# Fitting an antibody to acyl carrier protein

The target is a bacterial acyl carrier protein, the small, acidic protein that ferries growing fatty acid chains between enzymes.

Target sequence: MADIETRVKEIIAEQLKVDDVANVTNEASFIDDLGADSLDTVQLIMELESEFDIEIPDEESTKIKTVQDAIDFIKANAK

Starting antibody Fv: VH: QVQLQESGPGLVAPSQSLSITCTVSGFPLSRYELNWVRQPPGKGLEWLGMILLQGDTGYNSALKSRLSISKDNSKSQVFLKMNSLHTDDTARYYCARSGMASFPYWGQGTTLTVSS VL: DIVLTQSPASLSASVGETVTITCRASGNIGVSLAWYQQKQGKSPQLLVYYTDNLADGVPSRFSGSGSGTQYSLKINSLQPEDFGSYYCQHSGRYLATFGGGTKLEIK

A model of the two together, with the target as the first chain:
Amino acid sequence: MADIETRVKEIIAEQLKVDDVANVTNEASFIDDLGADSLDTVQLIMELESEFDIEIPDEESTKIKTVQDAIDFIKANAK
Amino acid sequence: QVQLQESGPGLVAPSQSLSITCTVSGFPLSRYELNWVRQPPGKGLEWLGMILLQGDTGYNSALKSRLSISKDNSKSQVFLKMNSLHTDDTARYYCARSGMASFPYWGQGTTLTVSS
Amino acid sequence: DIVLTQSPASLSASVGETVTITCRASGNIGVSLAWYQQKQGKSPQLLVYYTDNLADGVPSRFSGSGSGTQYSLKINSLQPEDFGSYYCQHSGRYLATFGGGTKLEIK
């Protein structure tokens, strides 16, 4: 489970081109803090679905706005 | 049921080109990343390259000039092309699906022999 | 590019022994280290992902550990079916690489 948090942050840093993964804090907003636009967030959701072999329904994906939101969803649904 | 199956020509002469197809089922190819890996007889695994969700590719730097990976999502197929074959390219060629920073699903592989 | 140096290249051990295989990365790879078992004539099978998570169906006698650049696979109480080759692997975005392999033989 702790490995999920680390891996989610690595994916976010790679996908959003954040130079230092340490800047991908749990509280960070994809749009407001990490520079994502709406297309970036759609692509990020798809990468997370692929990595963790899960489906994120559209209703749930609209609630995923911060790094912590992504971590929480994946911890609850992965495996 | 996730399945991957490689198919290729079996035997090819040196200097020719290889074309191998990975046919997948049990998942939409548009949502997963695919990898090619080879294994020469009696030797270790060598990653060749991958194709991402949107079609971008990454390649083993030592082989990049000879490799091309493409896919057709509607046919559930991923293609490996390798030019200028050498006898050293004799190997079993696998396709594998990415996930969990690993390759949880593999095909059974197809053997390529490069010989005069 | 990340290079994985796996050791030993070959290992002989008896049933019931505990063995450890190591994988050293040329740079920090975080949690993204996997282990595979390959039996003669078969495709590789995933054993461990994210450094220390066992794949489904893998016996608890297998365990992974490590961080940064040093990683290990441990097999407690070796069984006859554990023969074969073992590979570590790092997968990043656009690139992946395998260690050179360890051939495990029964004494």

The site is mostly helical, with one stretch running from Asp3 to Glu14 and another from Gln43 to Phe52, followed by Asp53 in a loop. Antibody residues carry H: or L: for the heavy or light chain and are numbered sequentially along each. Target residues have no prefix.

Nothing here is measured in a lab: structures and outcomes alike are computed. Each round tests mutations against the reference, the best design so far.

## The heavy-chain loops and CDR-L1

Round 1. Imagine a binder that differs from the starting design only by H:R31E. How would its affinity compare?

Prediction: Far lower. H:Arg31, in CDR-H1, forms a salt bridge with Glu49 and a backbone hydrogen bond to Ser50. The variant cannot be placed confidently on the target, but turning an attractive charge pair into a repulsive one is a likely cause.

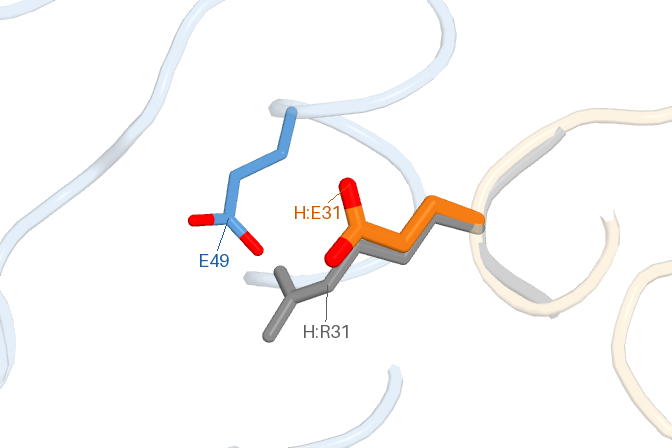
H:R31E near Glu49, overlaid on the earlier pose, with the old side chain gray, the new one orange and the target's residues blue. Dashes in these pictures mark polar contacts in a single prediction; some don't hold up in repeat predictions, and the text doesn't count them.

Round 2. Is binding preserved with H:E33R and L:V31D together?

Prediction: No, it is greatly reduced. In the reference, H:Glu33 of CDR-H1 lies near the similarly charged Glu47, while L:Val31 of CDR-L1 rests against Thr6. Arginine looks a natural partner for Glu47, yet no reliable pose emerges, and this round cannot separate the two effects.

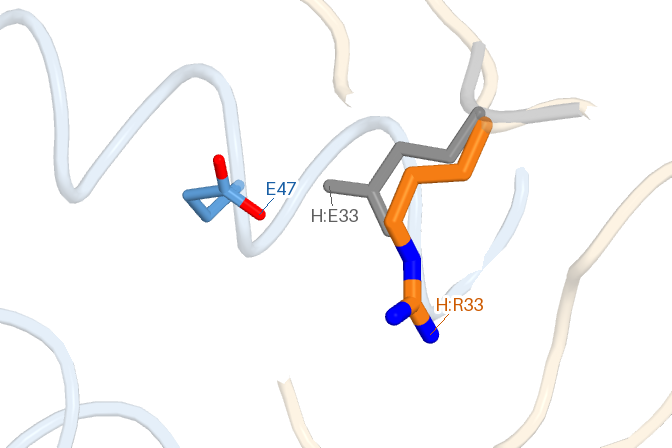
H:E33R beside Glu47, overlaid on the earlier pose.

Round 3. Which direction does binding move with H:G99R and L:I29H?

Prediction: Steeply downward. H:Gly99 in CDR-H3 only grazes Ser50 and Glu51, and L:Ile29 in CDR-L1 has no consistent target contact. Either mutation might distort its loop, but the variant's placement is too uncertain to tell.

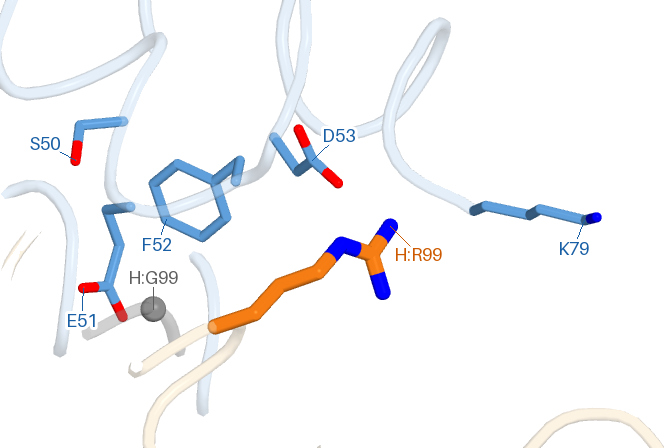
H:G99R with Ser50, Glu51, Phe52, Asp53 and Lys79.

## CDR-L2 and the base of CDR-H3

Round 4. A colleague thinks L:D52Y with L:N53P weakens binding. Is that so?

Prediction: Yes, severely. In CDR-L2, L:Asp52 sits near the like charge of Asp3, to which L:Asn53 donates a hydrogen bond. Proline cannot supply that bond and constrains the backbone, which may outweigh any relief from repulsion. There is no dependable pose to check this against.

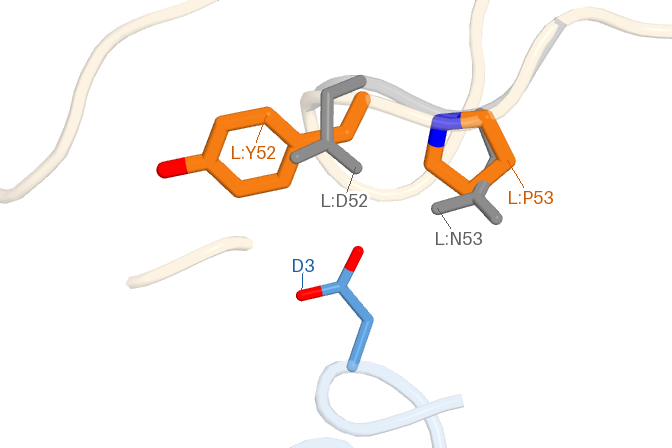
L:D52Y and L:N53P near Asp3, overlaid on the earlier pose.

Round 5. Suppose the only changes are H:R97H and L:Y50L. How does affinity compare?

Prediction: Far below the reference. H:Arg97 in CDR-H3 forms a salt bridge with Asp53. L:Tyr50 in CDR-L2 lies against Asp3, Arg7 and Phe52 and hydrogen-bonds to Glu51. Histidine is shorter than arginine and mostly neutral, while leucine lacks tyrosine's ring and hydroxyl. Either loss could matter, and the variant finds no convincing pose.

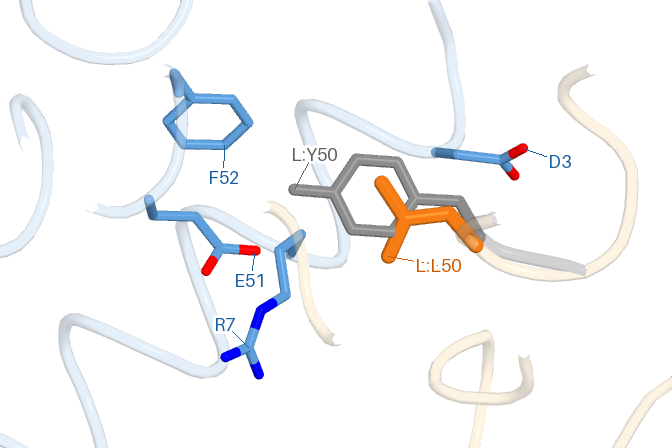
L:Y50L among Asp3, Arg7, Glu51 and Phe52, overlaid on the earlier pose.

## Along the helix at Met46 and Glu47

Round 6. Is binding preserved in the H:Q54F variant?

Prediction: Preserved and greatly improved. H:Gln54 in CDR-H2 merely brushes Gln43 and Met46, whereas phenylalanine packs against both. Aromatic rings suit methionine's nonpolar, sulfur-bearing side chain, which probably explains the gain. Across the interface, L:Ser32 acquires a hydrogen bond to Arg7. This variant becomes the reference.

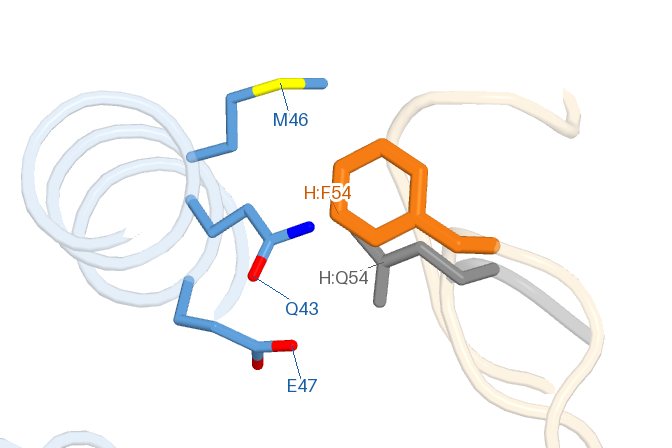
H:Q54F with Gln43, Met46 and Glu47.

Round 7. Which way does binding move with H:E33N?

Prediction: Sharply downward. Removing the negative charge near Glu47 might seem helpful, but it leaves no trustworthy pose. The contacts do not explain this result.

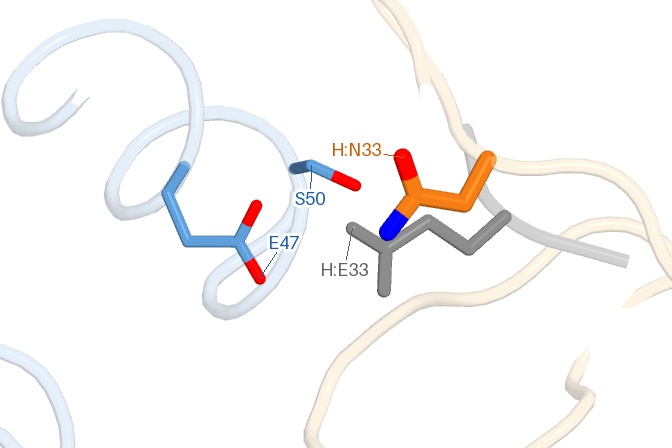
H:E33N with Glu47 and Ser50.

## The light chain along the first helix

Round 8. Is my colleague right to expect poorer binding from H:S30L with L:V31H?

Prediction: Yes, it is weaker. H:Leu30 in CDR-H1 skims Met46 just as serine does. L:His31 gives up valine's packing against Thr6 for a glancing contact with Asp3, and the bond from L:Ser32 to Arg7 disappears. That points toward the light-chain mutation without isolating it.

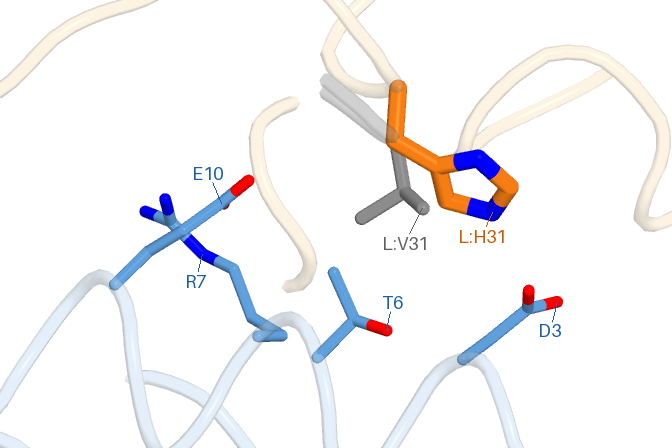
L:V31H with Asp3, Thr6, Arg7 and Glu10.

Round 9. Picture the reference with L:V31D alone. How would its affinity compare?

Prediction: Much lower. Aspartate loses the Thr6 contact and finds no stable replacement. L:Ser32 lets go of Arg7, and L:Tyr50 and L:Asp52 part from Asp3. Nearby Asp3 and Glu10 plausibly repel the added charge. This mutation may also have contributed to the drop in round 2.

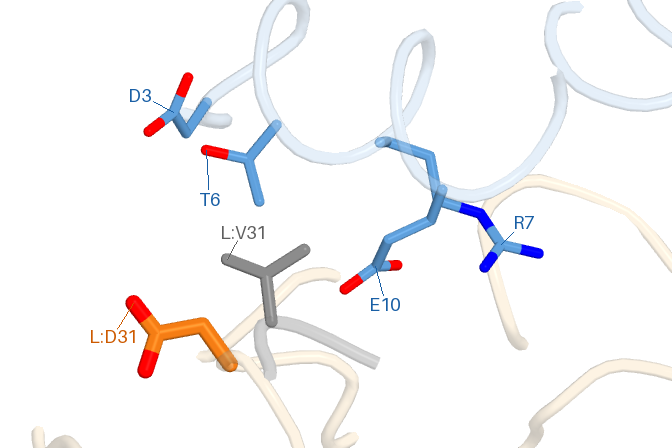
L:V31D with Asp3, Thr6, Arg7 and Glu10.

Round 10. Does binding hold up with L:G30H?

Prediction: No, it falls a long way. L:Gly30 in CDR-L1 lightly touches Glu10, and histidine adds only a faint contact with Thr6. Meanwhile L:Val31 loses Thr6, and L:Ser32 loses its hydrogen bonds to Arg7 and Glu10. Glycine's small size or flexibility may be what lets these neighbors settle against the helix.

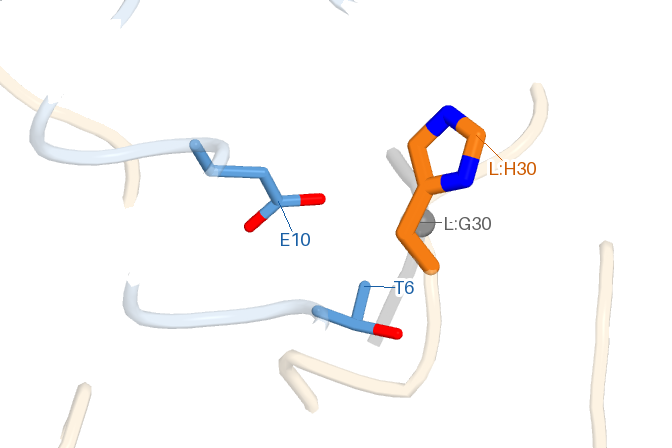
L:G30H beside Thr6 and Glu10.

Round 11. Where does binding go with L:V31Y?

Prediction: Downward. Tyrosine leans on Asp3 instead of Thr6, and L:Ser32 again loses Arg7. Taken with the histidine and aspartate variants, this suggests that a compact, nonpolar side chain seats the loop best.

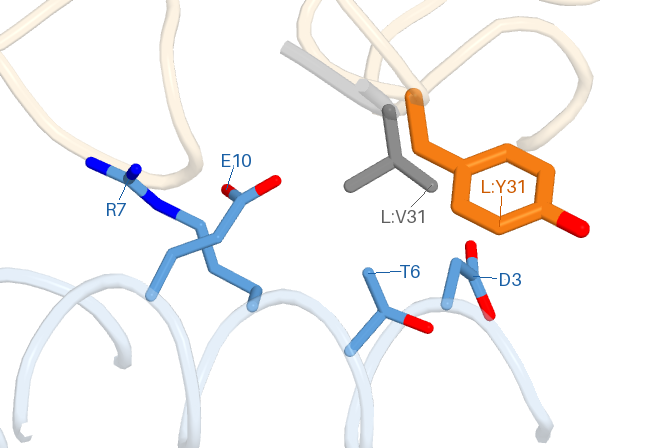
L:V31Y with Asp3, Thr6, Arg7 and Glu10.

## Around the rim: Lys79, Asp53, Glu14 and Asp3

Round 12. My colleague suspects that L:Y49R binds more poorly than the reference. Does it?

Prediction: Yes, binding weakens. L:Tyr49, a framework residue, just reaches Lys79, while arginine makes no lasting target contact. Repulsion between the positive charges is one possible reason. A new contact between L:Tyr50 and Met1 apparently does not compensate.

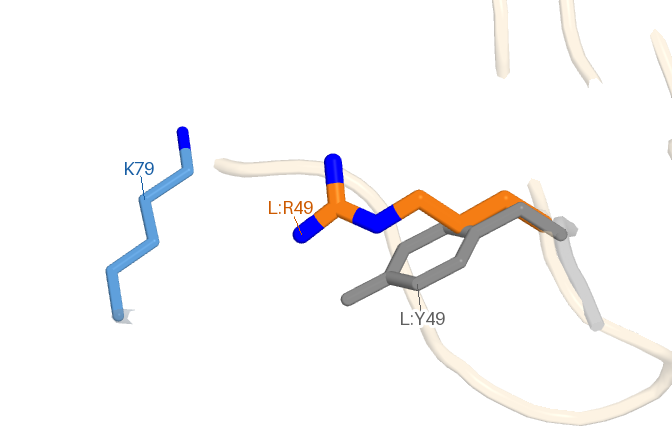
L:Y49R near Lys79.

Round 13. Imagine adding just H:Y32R and L:R93F. How would affinity compare?

Prediction: Higher than the reference. In CDR-H1, H:Arg32 keeps tyrosine's packing against Ser50 and replaces its hydrogen bond to Asp53 with a salt bridge. In CDR-L3, L:Arg93, which by now hydrogen-bonds to Gln15, gives way to a ring lying across Arg7, Glu10, Ile11 and Glu14. Even charged side chains have carbon stems that a ring can cover.

Elsewhere, H:Glu33 gains a hydrogen bond to Ser50, H:Arg31 and H:Leu53 lose their Ser50 contacts, and L:Ser32 loses its bond to Glu10. Either mutation could drive the gain, and both enter the new reference.

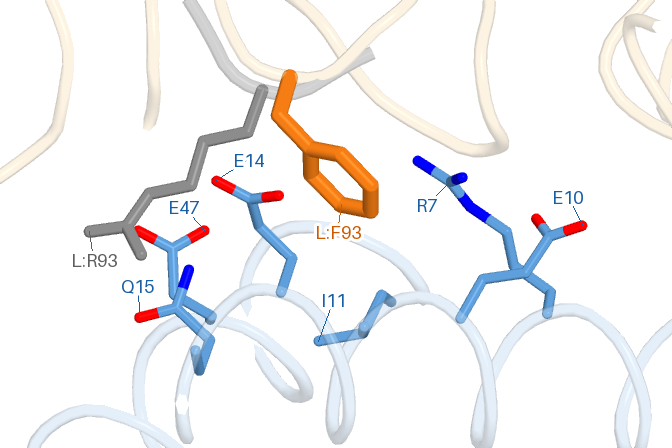
L:R93F with Arg7, Glu10, Ile11, Glu14, Gln15 and Glu47.

Round 14. Is binding preserved with L:D52S?

Prediction: Yes, essentially unchanged. Serine removes the negative charge near Asp3 but makes no steady contact of its own, so that repulsion seems to cost little. The reference keeps aspartate.

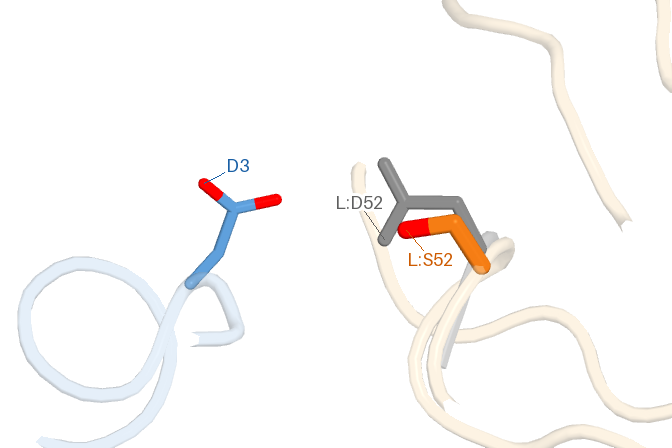
L:D52S near Asp3.

Round 15. Which direction does binding take with L:Y94K?

Prediction: It stays about flat. L:Tyr94 in CDR-L3 grazes Glu14, and lysine forms no lasting pair with it despite the opposite charge. H:Leu53 regains Ser50 and L:Val31 reaches Asp3, while H:Glu33 loses Ser50 and L:Phe93 loses Ile11. These shifts may cancel out, and the mutation is not kept.

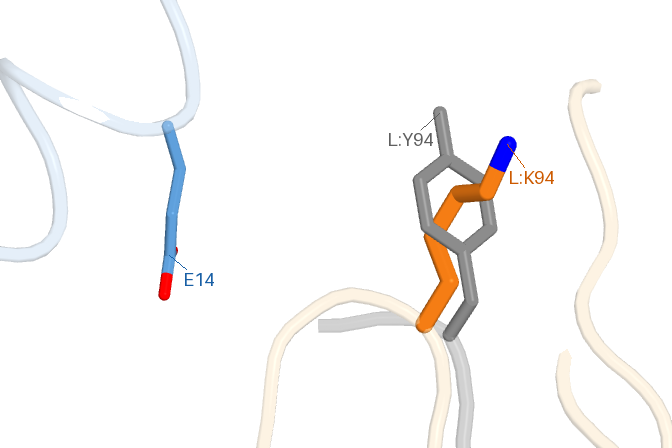
L:Y94K near Glu14.

Round 16. Is it true, as a colleague believes, that H:R32S with H:Y105K weakens binding?

Prediction: Yes, it does. Serine is too short to do more than brush Ser50, and the salt bridge to Asp53 is gone. In CDR-H3, H:Lys105 loses even tyrosine's faint touch on Asp53. Ser50 again trades its bond with H:Glu33 for packing with H:Leu53. The missing salt bridge is the likeliest cause, though neither mutation is tested alone.

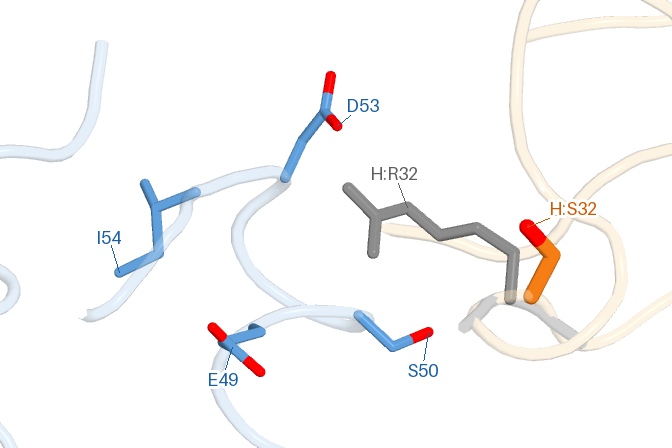
H:R32S with Glu49, Ser50, Asp53 and Ile54.

## Polar contacts at Glu10 and Glu47

Round 17. Consider a version that differs only by H:L52K and L:S32N. How does its affinity compare?

Prediction: Higher. In CDR-L1, L:Asn32 keeps serine's hydrogen bond to Arg7 and also bonds to Glu10, as suits an amide that can both accept and donate. In CDR-H2, H:Leu52 has no regular target contact, whereas lysine just reaches Glu47 and may add some attraction. Here too, Ser50 swaps H:Glu33 for H:Leu53. The credit cannot be divided, and the pair is carried forward.

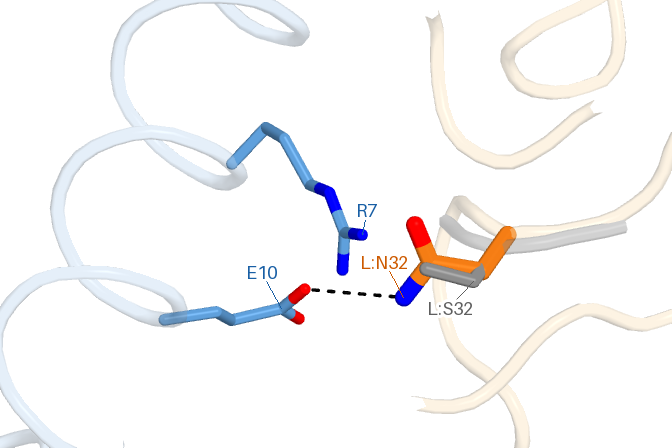
L:S32N with Arg7 and Glu10.

Round 18. Is binding preserved in the H:E33D variant?

Prediction: Yes, at about the same level. The shorter acid still sits near Glu47. H:Lys52 now forms a salt bridge with Glu47 and H:Arg31 meets Met46, but H:Leu53 loses its packing against Glu47 and Ser50. The trade appears even, and the reference stands.

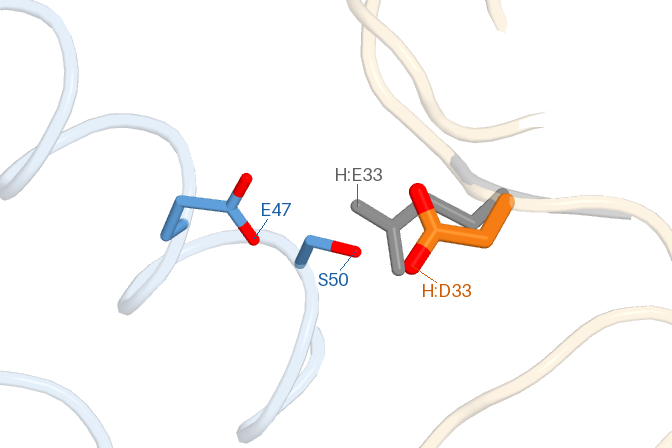
H:E33D with Glu47 and Ser50.

## The whole interface

The best design overall comes from round 17. It carries H:Y32R, H:L52K, H:Q54F, L:S32N and L:R93F, has a confidently modelled interface, and is predicted to bind far better than the start.

Final sequence: VH: QVQLQESGPGLVAPSQSLSITCTVSGFPLSRRELNWVRQPPGKGLEWLGMIKLFGDTGYNSALKSRLSISKDNSKSQVFLKMNSLHTDDTARYYCARSGMASFPYWGQGTTLTVSS VL: DIVLTQSPASLSASVGETVTITCRASGNIGVNLAWYQQKQGKSPQLLVYYTDNLADGVPSRFSGSGSGTQYSLKINSLQPEDFGSYYCQHSGFYLATFGGGTKLEIK

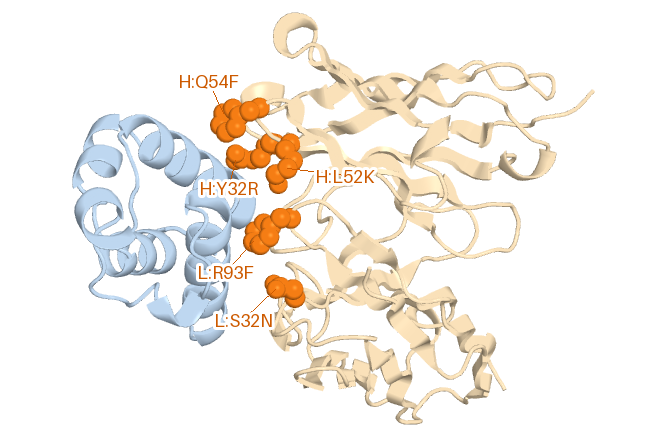
The final complex, with the target pale blue, the binder pale orange and side chains that differ from the start as orange spheres.

What does this target want? The predictions favor aromatic packing on both helices: H:Phe54 against Gln43 and Met46, the clearest single gain, and L:Phe93 across Ile11 and its charged neighbors. They also favor arginines placed to reach acids, with H:Arg31 at Glu49 and H:Arg32 and H:Arg97 at Asp53, plus an amide at L:Asn32 linking Arg7 and Glu10. H:Lys52 near Glu47 may help too. Apart from H:Phe54 and H:Arg31, these preferences rest on paired mutations.

In the modelled center, L:Tyr50 and the backbones of H:Met100 and H:Ala101 hold Glu51, while the tyrosine and methionine cover Phe52. Toward the edges, the predictions favor keeping L:Gly30, a compact, nonpolar L:Val31 and the framework's L:Tyr49.

They argue against bulk at L:Gly30 or L:Val31, and against acids in place of H:Arg31 or L:Val31. Charge matching alone is a poor guide, however: despite neighboring Glu47, H:Glu33 is predicted to tolerate aspartate and to fare far worse as neutral asparagine.